# Fitting a minibinder to G/U mismatch-specific DNA glycosylase

This site on G/U mismatch-specific DNA glycosylase poses a mixed chemical problem. A strand offers backbone hydrogen bonds among aromatic, aliphatic and charged side chains, while a nearby helix sets leucines and a proline beside a glutamate. A binder has to cover the greasy surfaces without stranding polar groups away from water.

Target sequence: MRLHDRDAESASEEYNGLIRTPAPEQPGRHPTGPDVPPAPRPTPAQLRAAQNKTVPDVIAPGLSVLFCGINPGLYTAAIGHHFGRPGNRFWPTLHAAGFTPRLLDPSEELELLPLGYGITNVVARATVGADELTNKEIIAGGAILAAKVREFAPRYLAVLGIGAYRTAFAKPKAVVGLQPDAIGETRVWVLPNPSGLNAHYQGKDLVKVFRQLRDTA

Starting 70-residue minibinder: LKPDEKKVEMRISKKRFKFLIAQLKAIASHFDNAEISYKYKGGKGTLIIKESENKEWNRLVKKIVEKFSQ

Predicted starting complex, target first:
Amino acid sequence: MRLHDRDAESASEEYNGLIRTPAPEQPGRHPTGPDVPPAPRPTPAQLRAAQNKTVPDVIAPGLSVLFCGINPGLYTAAIGHHFGRPGNRFWPTLHAAGFTPRLLDPSEELELLPLGYGITNVVARATVGADELTNKEIIAGGAILAAKVREFAPRYLAVLGIGAYRTAFAKPKAVVGLQPDAIGETRVWVLPNPSGLNAHYQGKDLVKVFRQLRDTA
Amino acid sequence: LKPDEKKVEMRISKKRFKFLIAQLKAIASHFDNAEISYKYKGGKGTLIIKESENKEWNRLVKKIVEKFSQ
């Protein structure tokens, strides 16, 4: 956090401060004027340029569930919104499982925060596929993730992919579902990767396992 | 109170007000030129929110504030 409000957090009866964000040096993900046409799909050049870019976490203290992907794909990083690739089942699955009152577009991701939910990744940098990540990167990402989870203390961390969980936390025999090990007071729940390429969990099966978490959280 | 500012007052515990501020900080981190001043005294939280031409900022701040004003 780059805001200068720490002086107001003392144990006194008063608590005062200022939230102020700077003007950007370059345009961010800021919505533009009301007559802007819907953004086109990223071009192949824009997708290639998205390699190694990051997408800001959707995170705040005290969330009920912090969802955690493996890392952004190029499409997601190019548009700057989590789980943004067409065919990714994350947003439809959240709605069908009852996390959100309507189907959210990826550009509406900040609406998760008042609902008590957030989004992060094990590894921040975007790649064409998660198989480009080394085990060393995934392990380092796991350590960063654990520190983030201790700081923000969500009730649940929902890791979206058993392979990434196994590698990041050295749990080679872990399976989908609630994990025996916690991070501080945060419980860990492993869900299938919602990518459209995940043939192991499809359709109603994916919604069912997400709903189990929603009913528990 | 400036013309582009909205004042919101609420009866709220200090603990819940700190959670509200944390949520507003999280939202603000996604927007340029976001500004909210806040005061808490004697069970009353006060926000002075700079409204923006960015409708998404205005809408999300309203949603968050309403959640904590119940």

All structures and changes in binding described here come from computer prediction, not from laboratory measurement. Each mutant is built on and compared with the working design, the best variant up to that point.

## 1. p.Phe17Leu and p.Asn54Trp

Q: Binder Phe17, in the first helix, rests against target Tyr15, while loop residue Asn54 grazes target His30 and Pro31. What happens when the first shrinks and the second grows?

A: The pair is predicted to be tolerated, and the working design stays as it is. Leu17 still meets target Tyr15, and Trp54 lies against target His30 and Val36. Contacts lost elsewhere may offset the added surface.

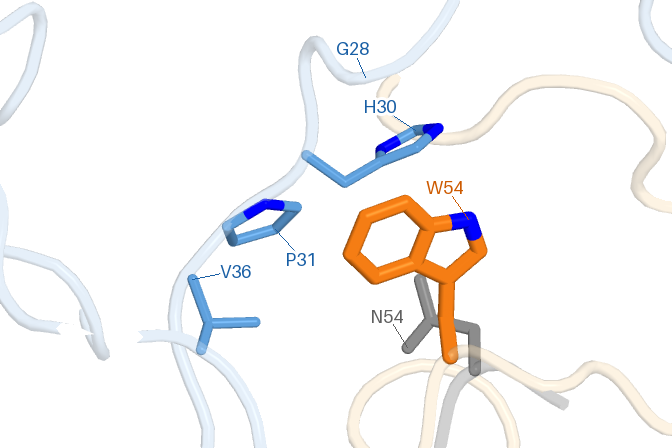
Binder p.Asn54Trp near target His30, Pro31 and Val36, with the old side chain gray, the new one orange and target residues blue. Here and below, any dashes link polar atoms that lie close in one sampled model; the discussion ignores those that don't recur across predictions.

## 2. p.Glu35Lys

Q: Glu35, in the binder's second strand, touches target Leu18 and forms a salt bridge with target Arg20. Does the sign of its charge matter?

A: Reversal is expected to reduce affinity, so Glu35 stays. Lysine keeps the leucine contact but loses the salt bridge, and a positive charge beside the arginine probably adds repulsion.

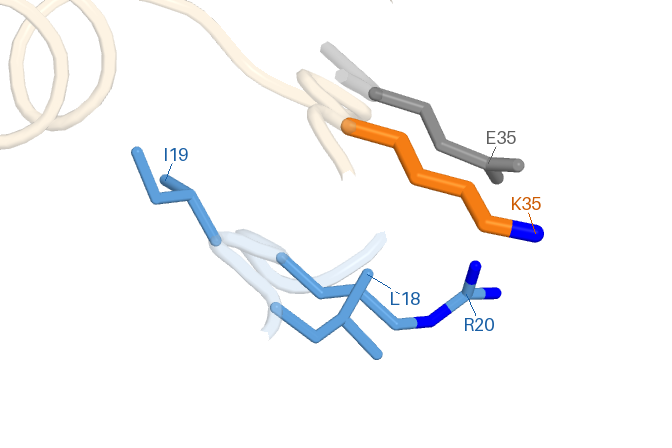
Binder p.Glu35Lys beside target Leu18, Ile19 and Arg20.

## 3. p.Lys25Asn

Q: Binder Lys25 reaches from the first helix to touch target Ile19 and pair with target Asp5. How does a shorter, neutral side chain fare?

A: Predicted affinity is about the same, and the substitution is not adopted. Asn25 retains the isoleucine contact without the salt bridge, suggesting that this charge pair contributes little.

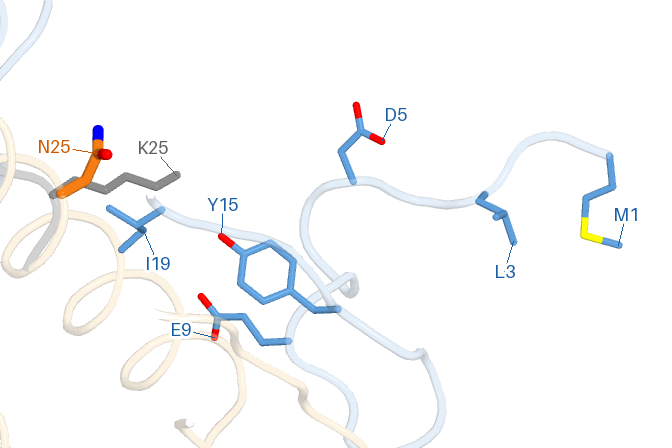
Binder p.Lys25Asn with target Asp5, Tyr15 and Ile19.

## 4. p.Ile27Phe and p.Phe31Tyr

Q: Ile27, in the binder's first helix, meets target Leu113. Loop residue Phe31 contacts target Pro31 and Leu110, and its backbone hydrogen-bonds to target Thr21. What follows from enlarging both?

A: This mutant is predicted to be severely damaging and is dropped. The binder can no longer be placed reliably on the target, leaving no contacts to interpret. Crowding is possible, but neither substitution can be blamed alone.

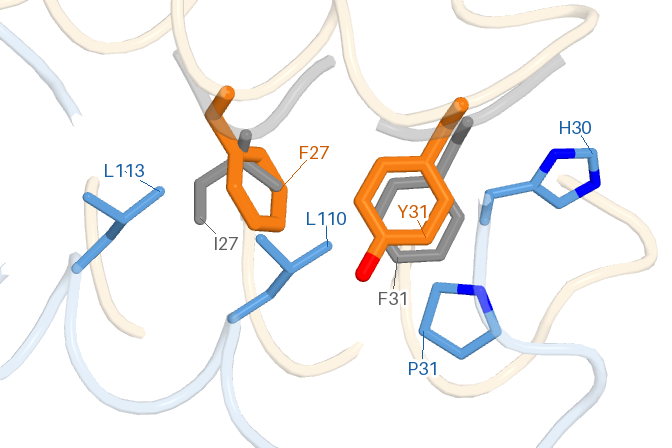
Binder p.Ile27Phe and p.Phe31Tyr with target Pro31, Leu110 and Leu113.

## 5. p.His30Met and p.Asp32Pro

Q: Binder His30 ends the first helix, touching target Leu110 and hydrogen-bonding to target Arg29 and the target Asp57 backbone. In the following loop, Asp32 contacts target Pro24 and His30. What do nonpolar replacements do?

A: They are expected to reduce affinity sharply and are discarded. Met30 keeps only target Leu110, and Pro32 only target Pro24. Proline may constrain the loop unfavorably, though its effect cannot be separated from methionine's.

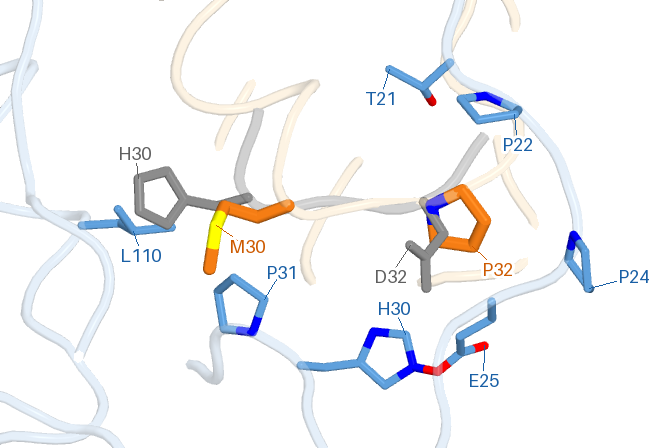
Binder p.His30Met and p.Asp32Pro near target Pro24, His30 and Leu110.

## 6. p.Phe31Asn

Q: The ring of binder Phe31 lies against target Pro31 and Leu110. What if a small amide takes its place?

A: The substitution is predicted to be tolerated, but is not carried forward. Asn31 gives up both contacts while keeping the backbone bond to target Thr21. The binder shifts, bringing its Gln23 to target Leu113 and its Ile27 to target Leu110, which may compensate.

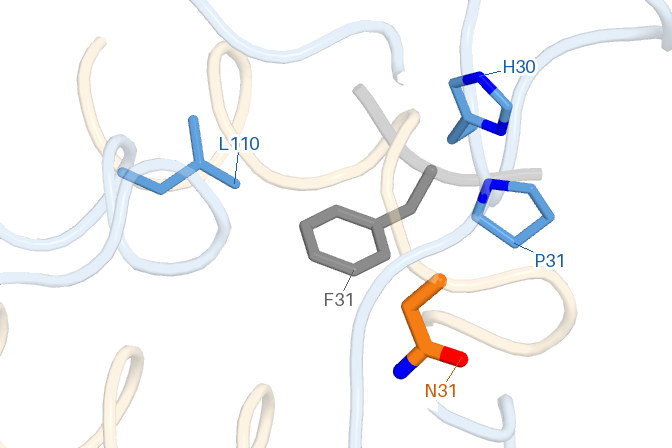
Binder p.Phe31Asn with target His30, Pro31 and Leu110.

## 7. p.Ala28Leu

Q: Ala28, in the binder's first helix, only brushes target Ile19 and Thr21. How does a longer hydrophobic side chain behave here?

A: It is predicted to be damaging, so alanine remains. Leu28 reaches target Ile19, Arg20 and Thr21, but binder Ile36 loses its packing against that isoleucine, and binder His30 its bond to target Asp57. The added bulk seems to displace existing interactions.

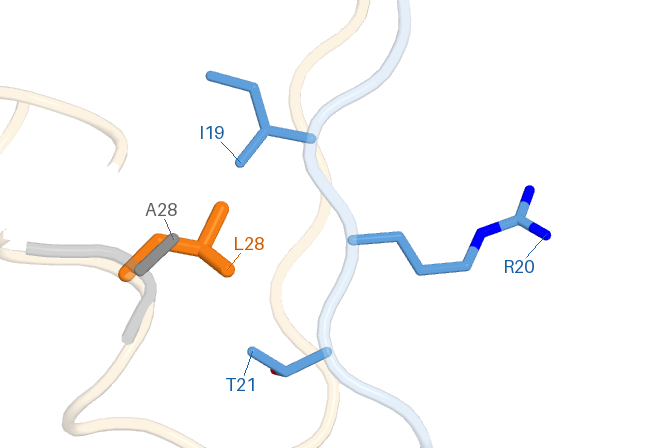
Binder p.Ala28Leu beside target Ile19, Arg20 and Thr21.

## 8. p.Lys14Leu

Q: Binder Lys14, in the first helix, hydrogen-bonds to the backbone of target Ser12. What comes of exchanging it for leucine?

A: The exchange is expected to enhance affinity, and this mutant becomes the working design. Leu14 settles against target Glu13 and Tyr15, joining binder Phe17, Lys18 and Ile21 around the tyrosine. Covering that ring is plausibly worth more than a hydrogen bond for which water competes.

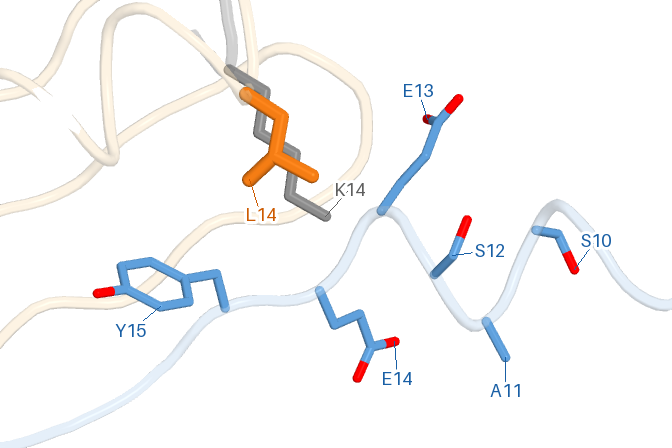
Binder p.Lys14Leu near target Ser12, Glu13 and Tyr15.

## 9. p.Ala34Val

Q: Ala34, in the binder's second strand, touches target Thr21 and pairs with its backbone. Does a branched side chain make a difference?

A: Predicted affinity hardly moves, and the working design keeps alanine. Val34 makes the same contacts. Valine generally suits strands, but here neighboring binder Asn33 loses a hydrogen bond to the target Ala23 backbone.

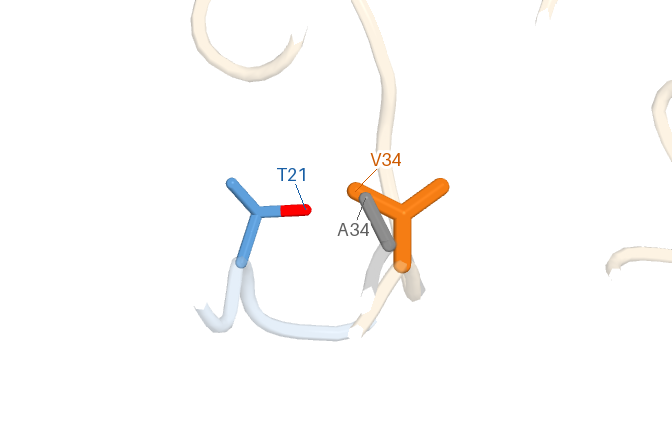
Binder p.Ala34Val beside target Thr21.

## 10. p.Phe19Ile and p.Ala22Gly

Q: In the binder's first helix, Phe19 contacts target Pro61 and Gly62, and Ala22 touches the same proline. What is the effect of trimming both?

A: Together they are predicted to be advantageous, and both enter the working design. Ile19 and Gly22 scarcely reach this target loop, while binder Gln23 gains contact with target Ala60. Less bulk may let the helix seat better, although neither substitution is tested alone.

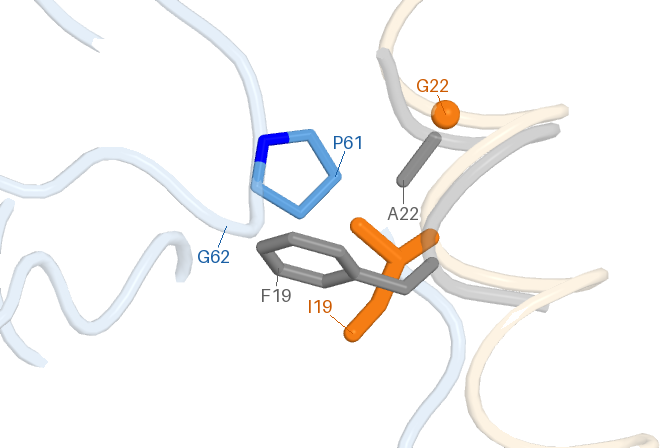
Binder p.Phe19Ile and p.Ala22Gly with target Pro61 and Gly62.

## 11. p.Ser29Tyr and p.Glu35Asp

Q: Binder Ser29, in the first helix, skims target Thr21, while Glu35 engages target Leu18 and Arg20. How do an added ring and a shorter acid fare?

A: The combination is predicted to be tolerated and is not retained. Tyr29 makes only glancing contact with target Pro56. Asp35 loses the leucine contact but preserves the salt bridge. Taken with p.Glu35Lys, this suggests that charge matters more than length here.

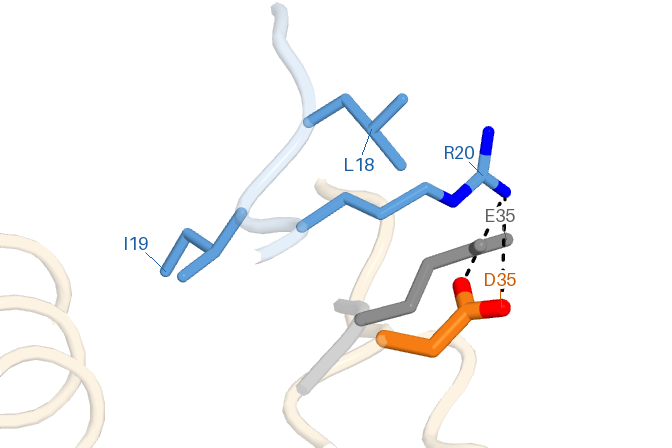
Binder p.Glu35Asp beside target Leu18, Ile19 and Arg20.

## 12. p.His30Phe and p.Ala34Pro

Q: In the working design, binder His30 now simply rests on target Leu110, and Ala34 still pairs with target Thr21. What happens with phenylalanine and proline?

A: Expected affinity is essentially unchanged, and neither is kept. Phe30 contacts target Arg29, Pro56 and Leu110. Pro34, which lacks an amide hydrogen, touches target Thr21 but no longer hydrogen-bonds to it. A gain at one position may mask a loss at the other.

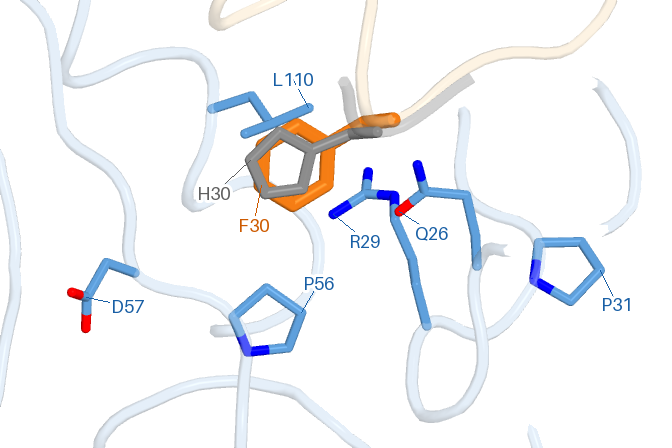
Binder p.His30Phe with target Arg29, Pro56 and Leu110.

## 13. p.Tyr40Phe

Q: Tyr40, in the binder's second strand, lies against target Tyr15 and bonds through its backbone to target Tyr15 and Asn16. Does its hydroxyl matter?

A: Removing it is predicted to be tolerated, leaving the working design unaltered. Phe40 preserves all these interactions, which apparently need only the ring and main chain.

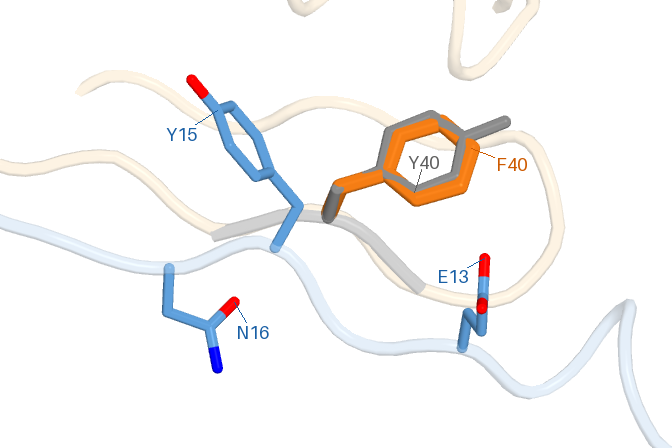
Binder p.Tyr40Phe near target Glu13, Tyr15 and Asn16.

## 14. p.His30Tyr and p.Glu56Lys

Q: Binder His30 touches target Leu110, while Glu56, in the second helix, sits near the like charge of target Glu111. What do a phenol and a charge reversal bring?

A: There is no clear change in predicted affinity, so both are left behind. Tyr30 keeps the leucine contact and hydrogen-bonds to the backbones of target Asp57 and Ile59. Lys56 merely grazes target Thr32 and Ser107, forming no salt bridge. Binder Gln23 loses target Ala60, perhaps cancelling any benefit.

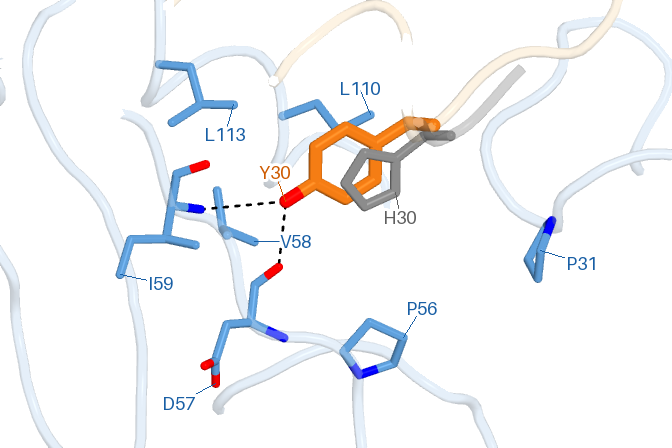
Binder p.His30Tyr with target Asp57, Ile59 and Leu110.

## 15. p.Ala34Val

Q: Binder Ala34 still touches and pairs with target Thr21. How does valine fare now that the working design carries Ile19 and Gly22?

A: Here it is expected to enhance affinity, and it is adopted. The contacts are unchanged and do not explain the gain. Valine's preference for strands may help only in some backgrounds, since mutant 9 shows no such effect.

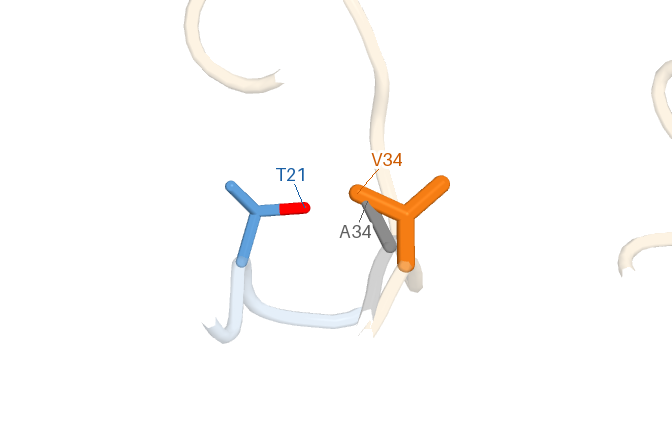
Binder p.Ala34Val next to target Thr21.

## What this target wants from a binder

The best design combines p.Lys14Leu, p.Phe19Ile, p.Ala22Gly and p.Ala34Val. It is predicted to bind far better than the start, with a confidently modelled interface.

Final sequence: LKPDEKKVEMRISLKRFKILIGQLKAIASHFDNVEISYKYKGGKGTLIIKESENKEWNRLVKKIVEKFSQ

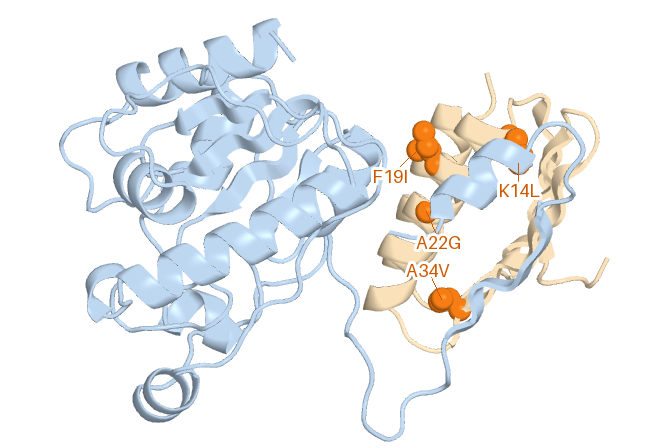
The final complex, with the target pale blue, the binder pale orange and side chains that differ from the start as orange spheres.

The predictions favor a binder strand whose positions 33, 34, 36, 38 and 40 pair with the target backbone from Tyr15 to Pro22. They favor an acid at binder position 35 facing target Arg20 and, in the final background, valine at 34. Target Tyr15 is best surrounded by nonpolar surface, including binder Leu14 and either tyrosine or phenylalanine at 40.

On the target helix, Leu110, Leu113 and Pro114 are covered by binder Ile27, His30, Phe31, Leu60 and Ile64, with some latitude at 30 and 31. Binder Arg59 and Lys63 pair with target Glu111, though no mutant tests them. Beside target Pro61, the smaller binder pair Ile19 and Gly22 is preferred.

The predictions argue against lysine at binder position 35, leucine's bulk at 28, and the combinations of Phe27 with Tyr31 and Met30 with Pro32.